Student: The target is the tail-completion protein from unclassified Caudoviricetes.

Target sequence: MTQLPEELVRDLLRENGMLDAFVDYRGRDRDAPVLQLFEFREDSLQTDQRCVFIRMTGDSSVTPHLIQNHQVVVGFVGLNVDSDIPVARFRADEIYNFFLDNFTQCQMHGLVPSRPGQPYTLGSKRRVFEITVDIQIGREAAQP

Starting minibinder: SLYAFKTRRAYEALISGDLEGAKREVLRRAIEEGKSPEFRELLILHVIRTFVLIKYYLAADRQ

Backbone model:
């Protein structure tokens, strides 16, 4: 009954409406982003689709029997127009705030989000706003 | 979840600058669902943070 870190993060976000259609900071309705797990595949997106991808960065504990630390990246991918940059960043900041609020209420140990930094630009000119989340799974009492 | 209580009506209030109206909207629903006073306090803080975020993006948008 082991869920992968990406699946835990997806379920948390989905359960709380963070992967749904949203209202932007100007009050406009925006479609739900497409969800992609494990791997971002830009070539599968239509021009009018934003995307949330959730993947591991490969940061694993070298002592898995004590503490397993995982770094999961949640990337919000905007549309290929400059006017979408603040819309995508606003939603990424809402998702970051969700993680920040749930750090104190979540059943996952060590949920520590990092605020989206400088976005990066894909070849398609879409902007990507990444939120990194450090989570601890399978903690053992040997390391109190 | 705190975020389930942010309705379209709450967002519209925040965008128009009506923080108190947004608070009343989310609190009314939280009270109807029997949420604890502690949850309601966290909900209010969450609404305030969303308000600050919206104001930031609206201001940045105007230059």
């Amino acid at each position: 009954m082991t869920q992968l870190p990406e699946e835990l993060v997806r379920d948390l976000l989905r359960e709380n409406g963070m992967l749904d259609a949203f209202v932007d900071y100007r009050g406009r309705d925006r479609d739900a982003p497409v969800l992609q797990l494990f791997e971002f595949r830009e070539d599968s997106l239509q021009t009018d689709q934003r995307c949330v991808f959730i993947r591991m960065t490969g940061d694993s504990s070298v002592t898995p029997h004590l503490i397993q630390n995982h770094q999961v990246v949640v990337g919000f991918v905007g549309l290929n127009v400059d006017s979408d940059i603040p819309v995508a960043r606003f939603r990424a900041d809402e998702i970051y705030n969700f993680f920040l609020d749930n750090f104190t209420q979540c059943q996952m140990h060590g949920l520590v989000p990092s605020r989206p930094g400088q976005p990066y630009t894909l070849g398609s000119k879409r902007r990507v706003f990444e939120i990194t989340v450090d989570i601890q799974i399978g903690r053992e009492a040997a390391q109190p | 979840s705190l975020y389930a209580f942010k309705t379209r009506r709450a967002y519209e209030a925040l965008i128009s600058g009506d923080l108190e109206g947004a608070k009343r909207e989310v609190l009314r629903r939280a009270i109807e669902e029997g949420k604890s006073p502690e949850f309601r306090e966290l909900l209010i803080l969450h609404v305030i943070r969303t308000f600050v975020l919206i104001k930031y993006y609206l201001a940045a948008d105007r230059q």

All structures and effects on binding here are computed predictions, not measurements.

In binder helix 3, I54 rests against target Y25 and F90, while D61 hydrogen-bonds to target Y25 and forms a salt bridge with R26. Does I54→L + D61→A raise binding?

Tutor: It doesn't; predicted binding falls sharply, and no reliable pose emerges. Alanine cannot make aspartate's polar links, though leucine's different branching may also matter. The starting design remains our reference, the best so far.

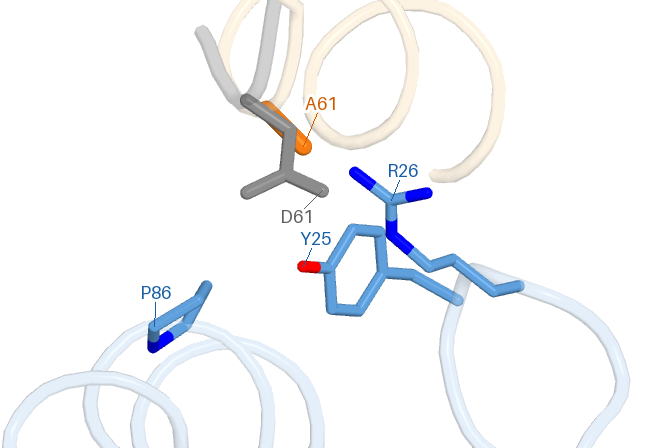
D61→A near target Y25, R26 and P86, with the old side chain gray, the new one orange and target residues blue. Each close-up shows one of several predicted models, with close polar atoms joined by dashes; the discussion ignores those that don't recur across predictions.

Student: Y3, in binder helix 1, touches target M18 and F98 and hydrogen-bonds to the F98 backbone. Is Y3→N + I54→Y worse than the reference?

Tutor: Yes, it is predicted to be far worse, with no dependable placement. Asparagine offers less nonpolar surface, and tyrosine may crowd the space beside target Y25 and F90.

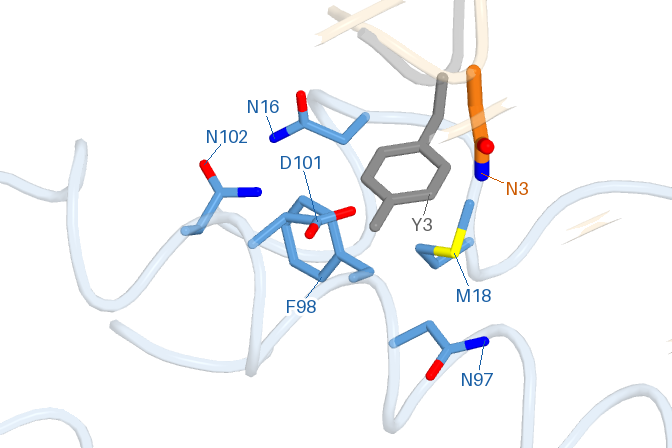
Y3→N overlaid on the reference pose, near target N16, M18 and F98.

Student: I15, in helix 1, lies against target Y25 and R26. R49, in helix 3, touches target N97 and pairs with D101. Might I15→K + R49→Y bind more poorly?

Tutor: Yes, much poorer binding is expected. The pose is uncertain, but losing the positive charge facing target D101 is a plausible cost.

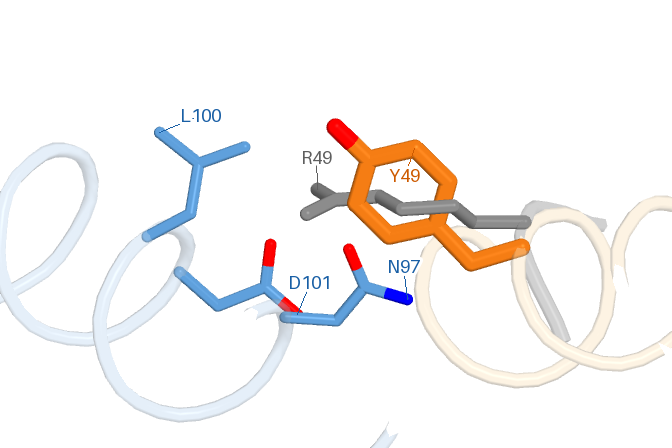
R49→Y beside target N97, L100 and D101.

Student: Predict the consequence of Y3→I + I15→Q, at those same helix 1 contacts.

Tutor: Probably weaker engagement. Binder I3 touches target G17 and M18 but loses F98. Binder Q15 keeps the old packing and adds a hydrogen bond to the target's D24 backbone, apparently without enough benefit.

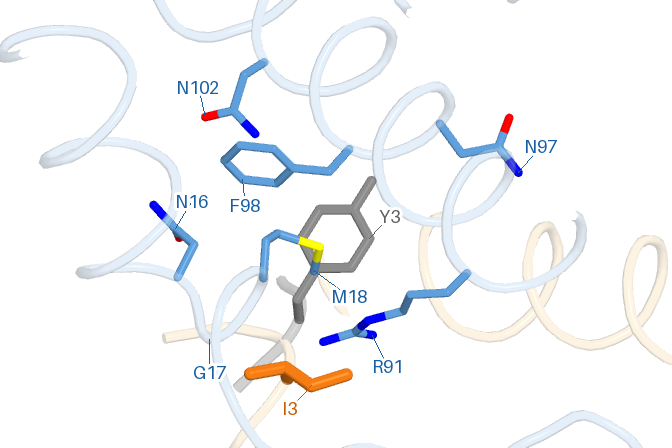
Y3→I among target N16, G17, M18 and F98.

Student: T7, in helix 1, has no steady contact, while L58, in helix 3, leans on target Y25 and R26. Say whether T7→S + L58→E raises binding.

Tutor: It doesn't; it lowers predicted binding. Binder E58 only grazes target Y25, suggesting that nonpolar packing suits this spot. Binder S1 and H46 also lose their respective links to target N16 and D101.

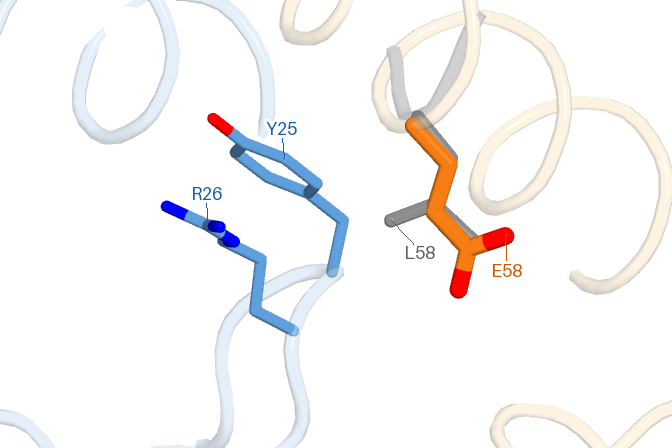
L58→E beside target Y25 and R26.

Student: Neither L14 in helix 1 nor E38 in helix 3 steadily touches the target. Is the L14→A + E38→R mutant worse at binding?

Tutor: No, it is predicted to be far better and becomes the reference. Binder R38 reaches target C106, and the pose shifts. Binder T7 now meets target V23 and F90, Y3 trades packing on target F98 for N16, and S1 and Y11 leave target N16 and V23. The repositioning may explain the gain, but neither substitution can be credited alone.

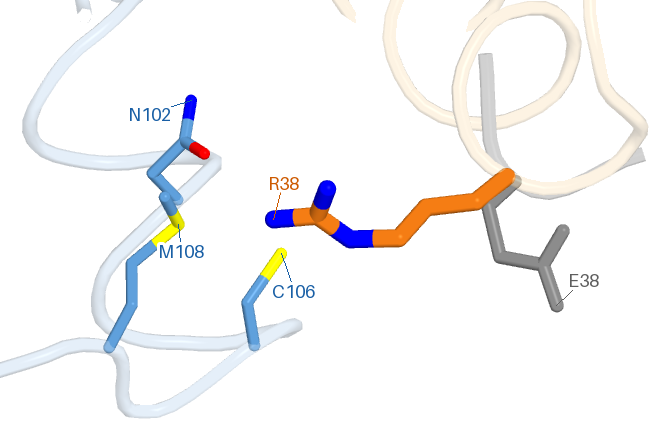
E38→R near target N102, C106 and M108, with the old binder overlaid on the new pose.

Student: The binder's terminal S1 now touches target D20, and L53, in helix 3, sits against target F90, D93 and E94. Might S1→T + L53→A bind more poorly?

Tutor: Yes, far poorer binding is expected, without a convincing pose. Alanine probably leaves a gap where leucine covers target F90, though the terminal change may contribute.

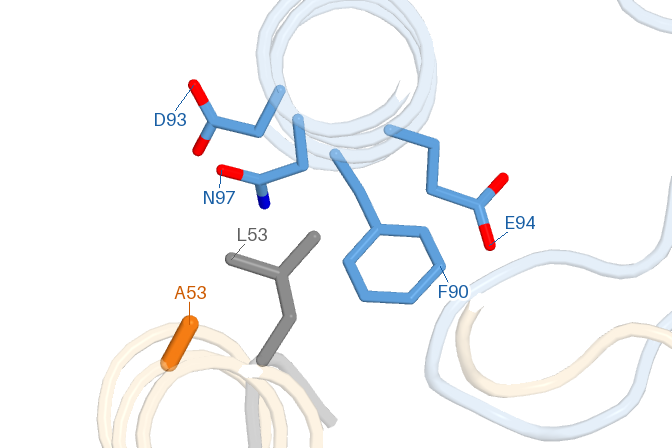
L53→A facing target F90, D93, E94 and N97.

Student: L42, also in helix 3, contacts target Q105. What do you predict for L42→M + L53→R?

Tutor: Probably much weaker engagement. Binder M42 hardly reaches Q105. Binder R53 touches target F90, hydrogen-bonds to its backbone and forms a salt bridge with D93, while binder R49 loses packing against target D101. The new polar links seem a poor exchange for the leucines' fit.

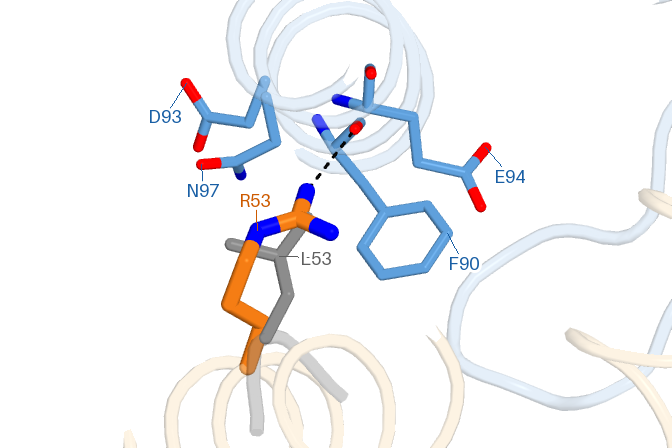
L53→R facing target F90, D93, E94 and N97.

Student: In helix 1, Y3 now touches target N16 and M18, and K6 forms a salt bridge with target E94. Does Y3→R + K6→A raise binding?

Tutor: It does in the prediction, and both substitutions carry forward. Binder R3 keeps the M18 contact and hydrogen-bonds to the target's N16 backbone. That bond may help, but the contacts don't fully explain the gain: the salt bridge disappears, and binder T7 and H46 lose target F90 and F98.

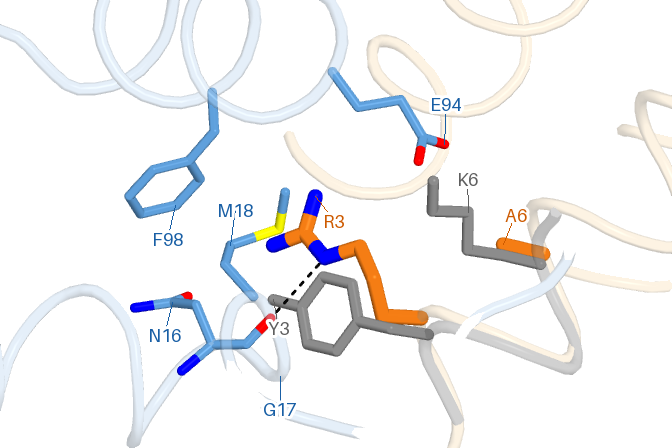
Y3→R + K6→A near target N16, M18, E94 and F98.

Student: R8, in helix 1, touches target V23, hydrogen-bonds to the G27 backbone and pairs with D29. Binder D61 still meets target Y25 and R26. Is R8→V + D61→W worse than the reference?

Tutor: Yes, computed binding is far worse, and the placement is unreliable. Neither replacement is charged, so losing both salt bridges is a likely cause.

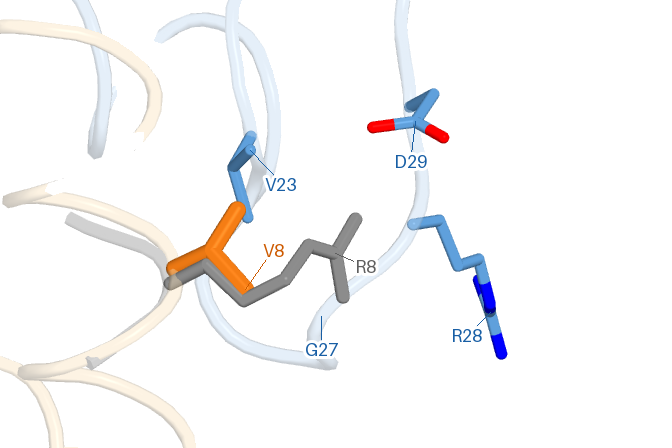
R8→V overlaid on the reference pose, near target V23, G27 and D29.

Student: Binder T7 touches target V23 and hydrogen-bonds to E94. Might changing it along with its neighbor, in T7→I + R8→K, weaken binding?

Tutor: Yes, a large drop is expected, with no trustworthy pose. Isoleucine lacks threonine's hydroxyl, and lysine keeps arginine's charge without its reach or branched hydrogen-bonding group. Either could matter.

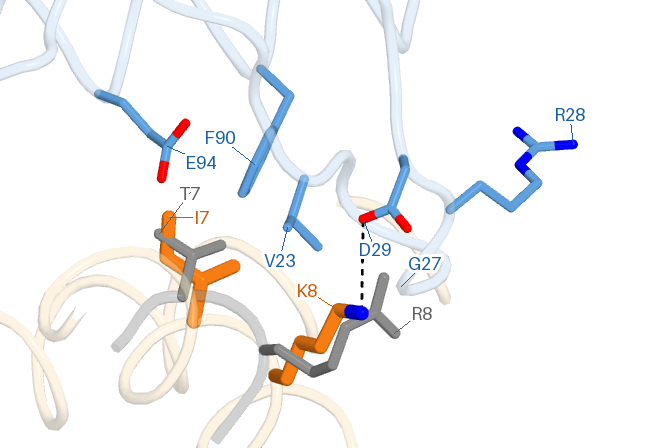
T7→I + R8→K near target V23, G27, D29, F90 and E94.

Student: In helix 3, T50 rests on target F90, and R62 has no lasting contact. Predict the consequence of T50→S + R62→E.

Tutor: Probably stronger engagement, making this the reference. Binder S50 and H46 now hydrogen-bond to target E94, and binder T7 regains target F90. Better pairing around E94 may be responsible, although binder E62, which finds no steady partner, could act through its charge.

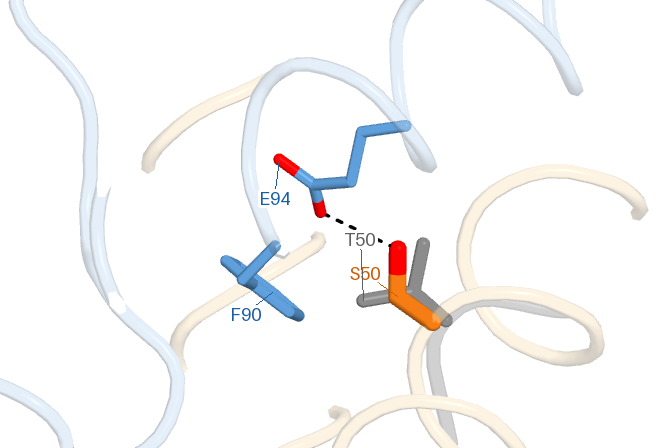
T50→S beside target F90 and E94.

Student: Binder R3 now hydrogen-bonds to target N16 and lies against G17, M18 and F98. Binder L53 still covers target F90, D93 and E94. Does R3→E + L53→F raise binding?

Tutor: It doesn't; modelled binding drops steeply, leaving the pose in doubt. Glutamate cannot donate arginine's hydrogen bond to the backbone, and phenylalanine may be too bulky for leucine's place.

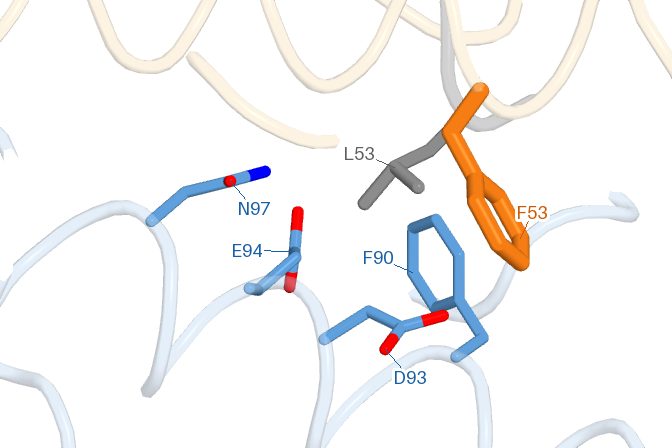
L53→F overlaid on the reference pose, against target F90, D93 and E94.

Student: Binder R49 still touches target N97 and pairs with D101. Is R3→H + R49→K worse at binding?

Tutor: No, it is predicted to be about equivalent, so the reference stays. Binder H3 keeps the target's N16 backbone bond and M18 contact, and K49 keeps the salt bridge. Both appear to preserve the useful chemistry.

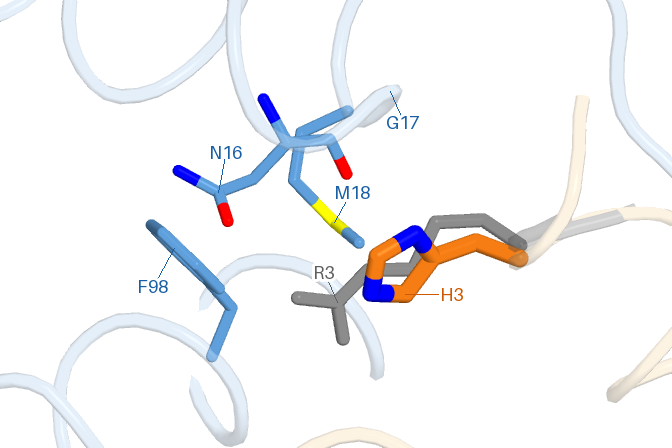
R3→H among target N16, G17, M18 and F98.

Student: In helix 3, F39 just brushes target E15 and N16, while I54 sits against target Y25 and F90. Might F39→Y + I54→R bind more poorly?

Tutor: Yes, much poorer binding is expected. Binder Y39 has no steady contact. Binder R54 bonds to the target's V23 and D24 backbones and pairs with E94, but leaves Y25. Binder R3 loses target M18, and T7 loses target F90 and E94, so the long, charged side chain may disrupt the surrounding fit.

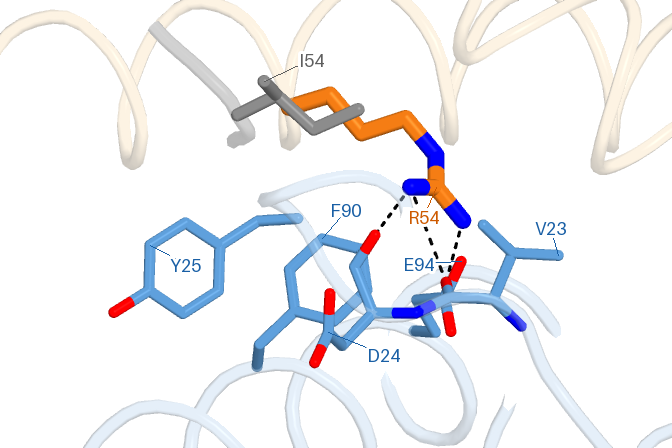
I54→R among target V23, D24, Y25, F90 and E94.

Student: What do you predict for R3→F + R49→Y, replacing the arginines that bond to target N16 and D101?

Tutor: Probably far weaker engagement, with no credible pose. Unlike histidine and lysine, this pair can preserve neither the hydrogen bond to N16 nor the salt bridge, which may explain the difference.

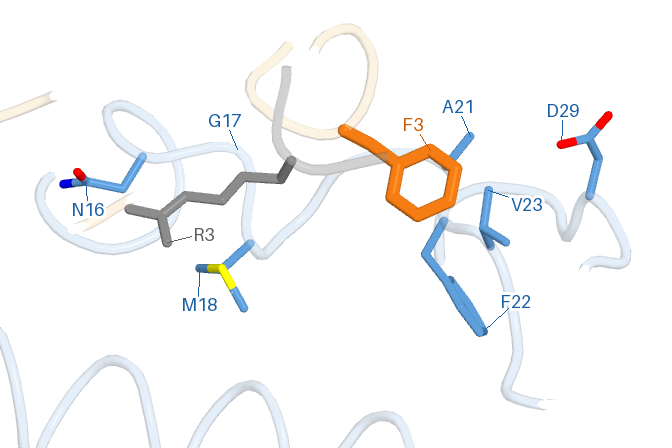
R3→F overlaid on the reference pose, near target N16, G17 and M18.

Student: Say whether R49→V + I54→T raises binding, changing the partners of target D101 and of Y25 and F90.

Tutor: It doesn't; predicted binding is much lower, and the arrangement is uncertain. Valine removes the charge, while the smaller, more polar threonine probably covers the aromatic rings less well.

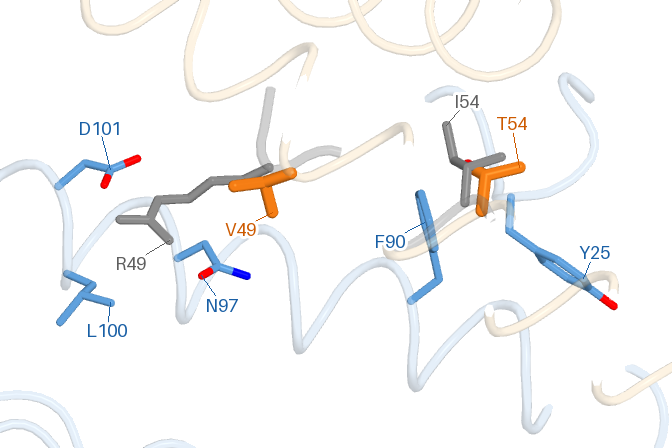
R49→V + I54→T near target Y25, F90, N97 and D101.

Student: Binder A6 has no steady contact, and S50 hydrogen-bonds to target E94. Is A6→V + S50→N worse than the reference?

Tutor: Yes, it is predicted to be worse. Binder N50 keeps the E94 bond, but H46 loses its own, perhaps because asparagine takes more room. New contacts from binder Y57 and L58 to the target's R89 backbone and R26 seem not to compensate. Binder V6 remains without a steady partner but could act indirectly.

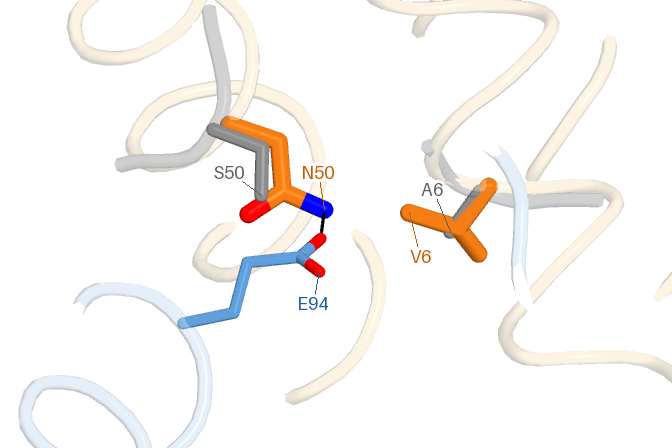
A6→V + S50→N with target E94.

Student: Which design is best overall?

Tutor: The one carrying Y3→R + K6→A + L14→A + E38→R + T50→S + R62→E. It has a confidently modelled interface and is predicted to bind far better than the start.

Final sequence: SLRAFATRRAYEAAISGDLEGAKREVLRRAIEEGKSPRFRELLILHVIRSFVLIKYYLAADEQ

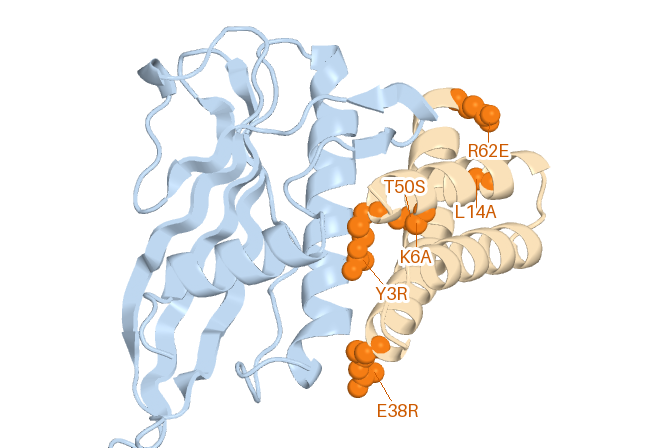
The final complex, with the target pale blue, the binder pale orange and side chains changed from the start as orange spheres.

Student: What does this target want from a binder?

Tutor: The predictions favor a nonpolar center, with binder L53, I54, Y57 and L58 covering target Y25 and F90. Around it they favor complementary charges: binder R8 at target D29, binder D61 at target R26, and arginine or lysine at position 49 for target D101.

They also favor a donor such as arginine or histidine at position 3 for the target's N16 backbone, and small hydroxyl side chains at 7 and 50 that join binder H46 around target E94. Keep binder A14 and R38 together, since they accompany the largest predicted gain.

Avoid shrinking, enlarging or charging the central nonpolar residues, or removing the salt bridges at 8, 49 and 61. Because substitutions come in pairs here, each preference for a single position remains an inference.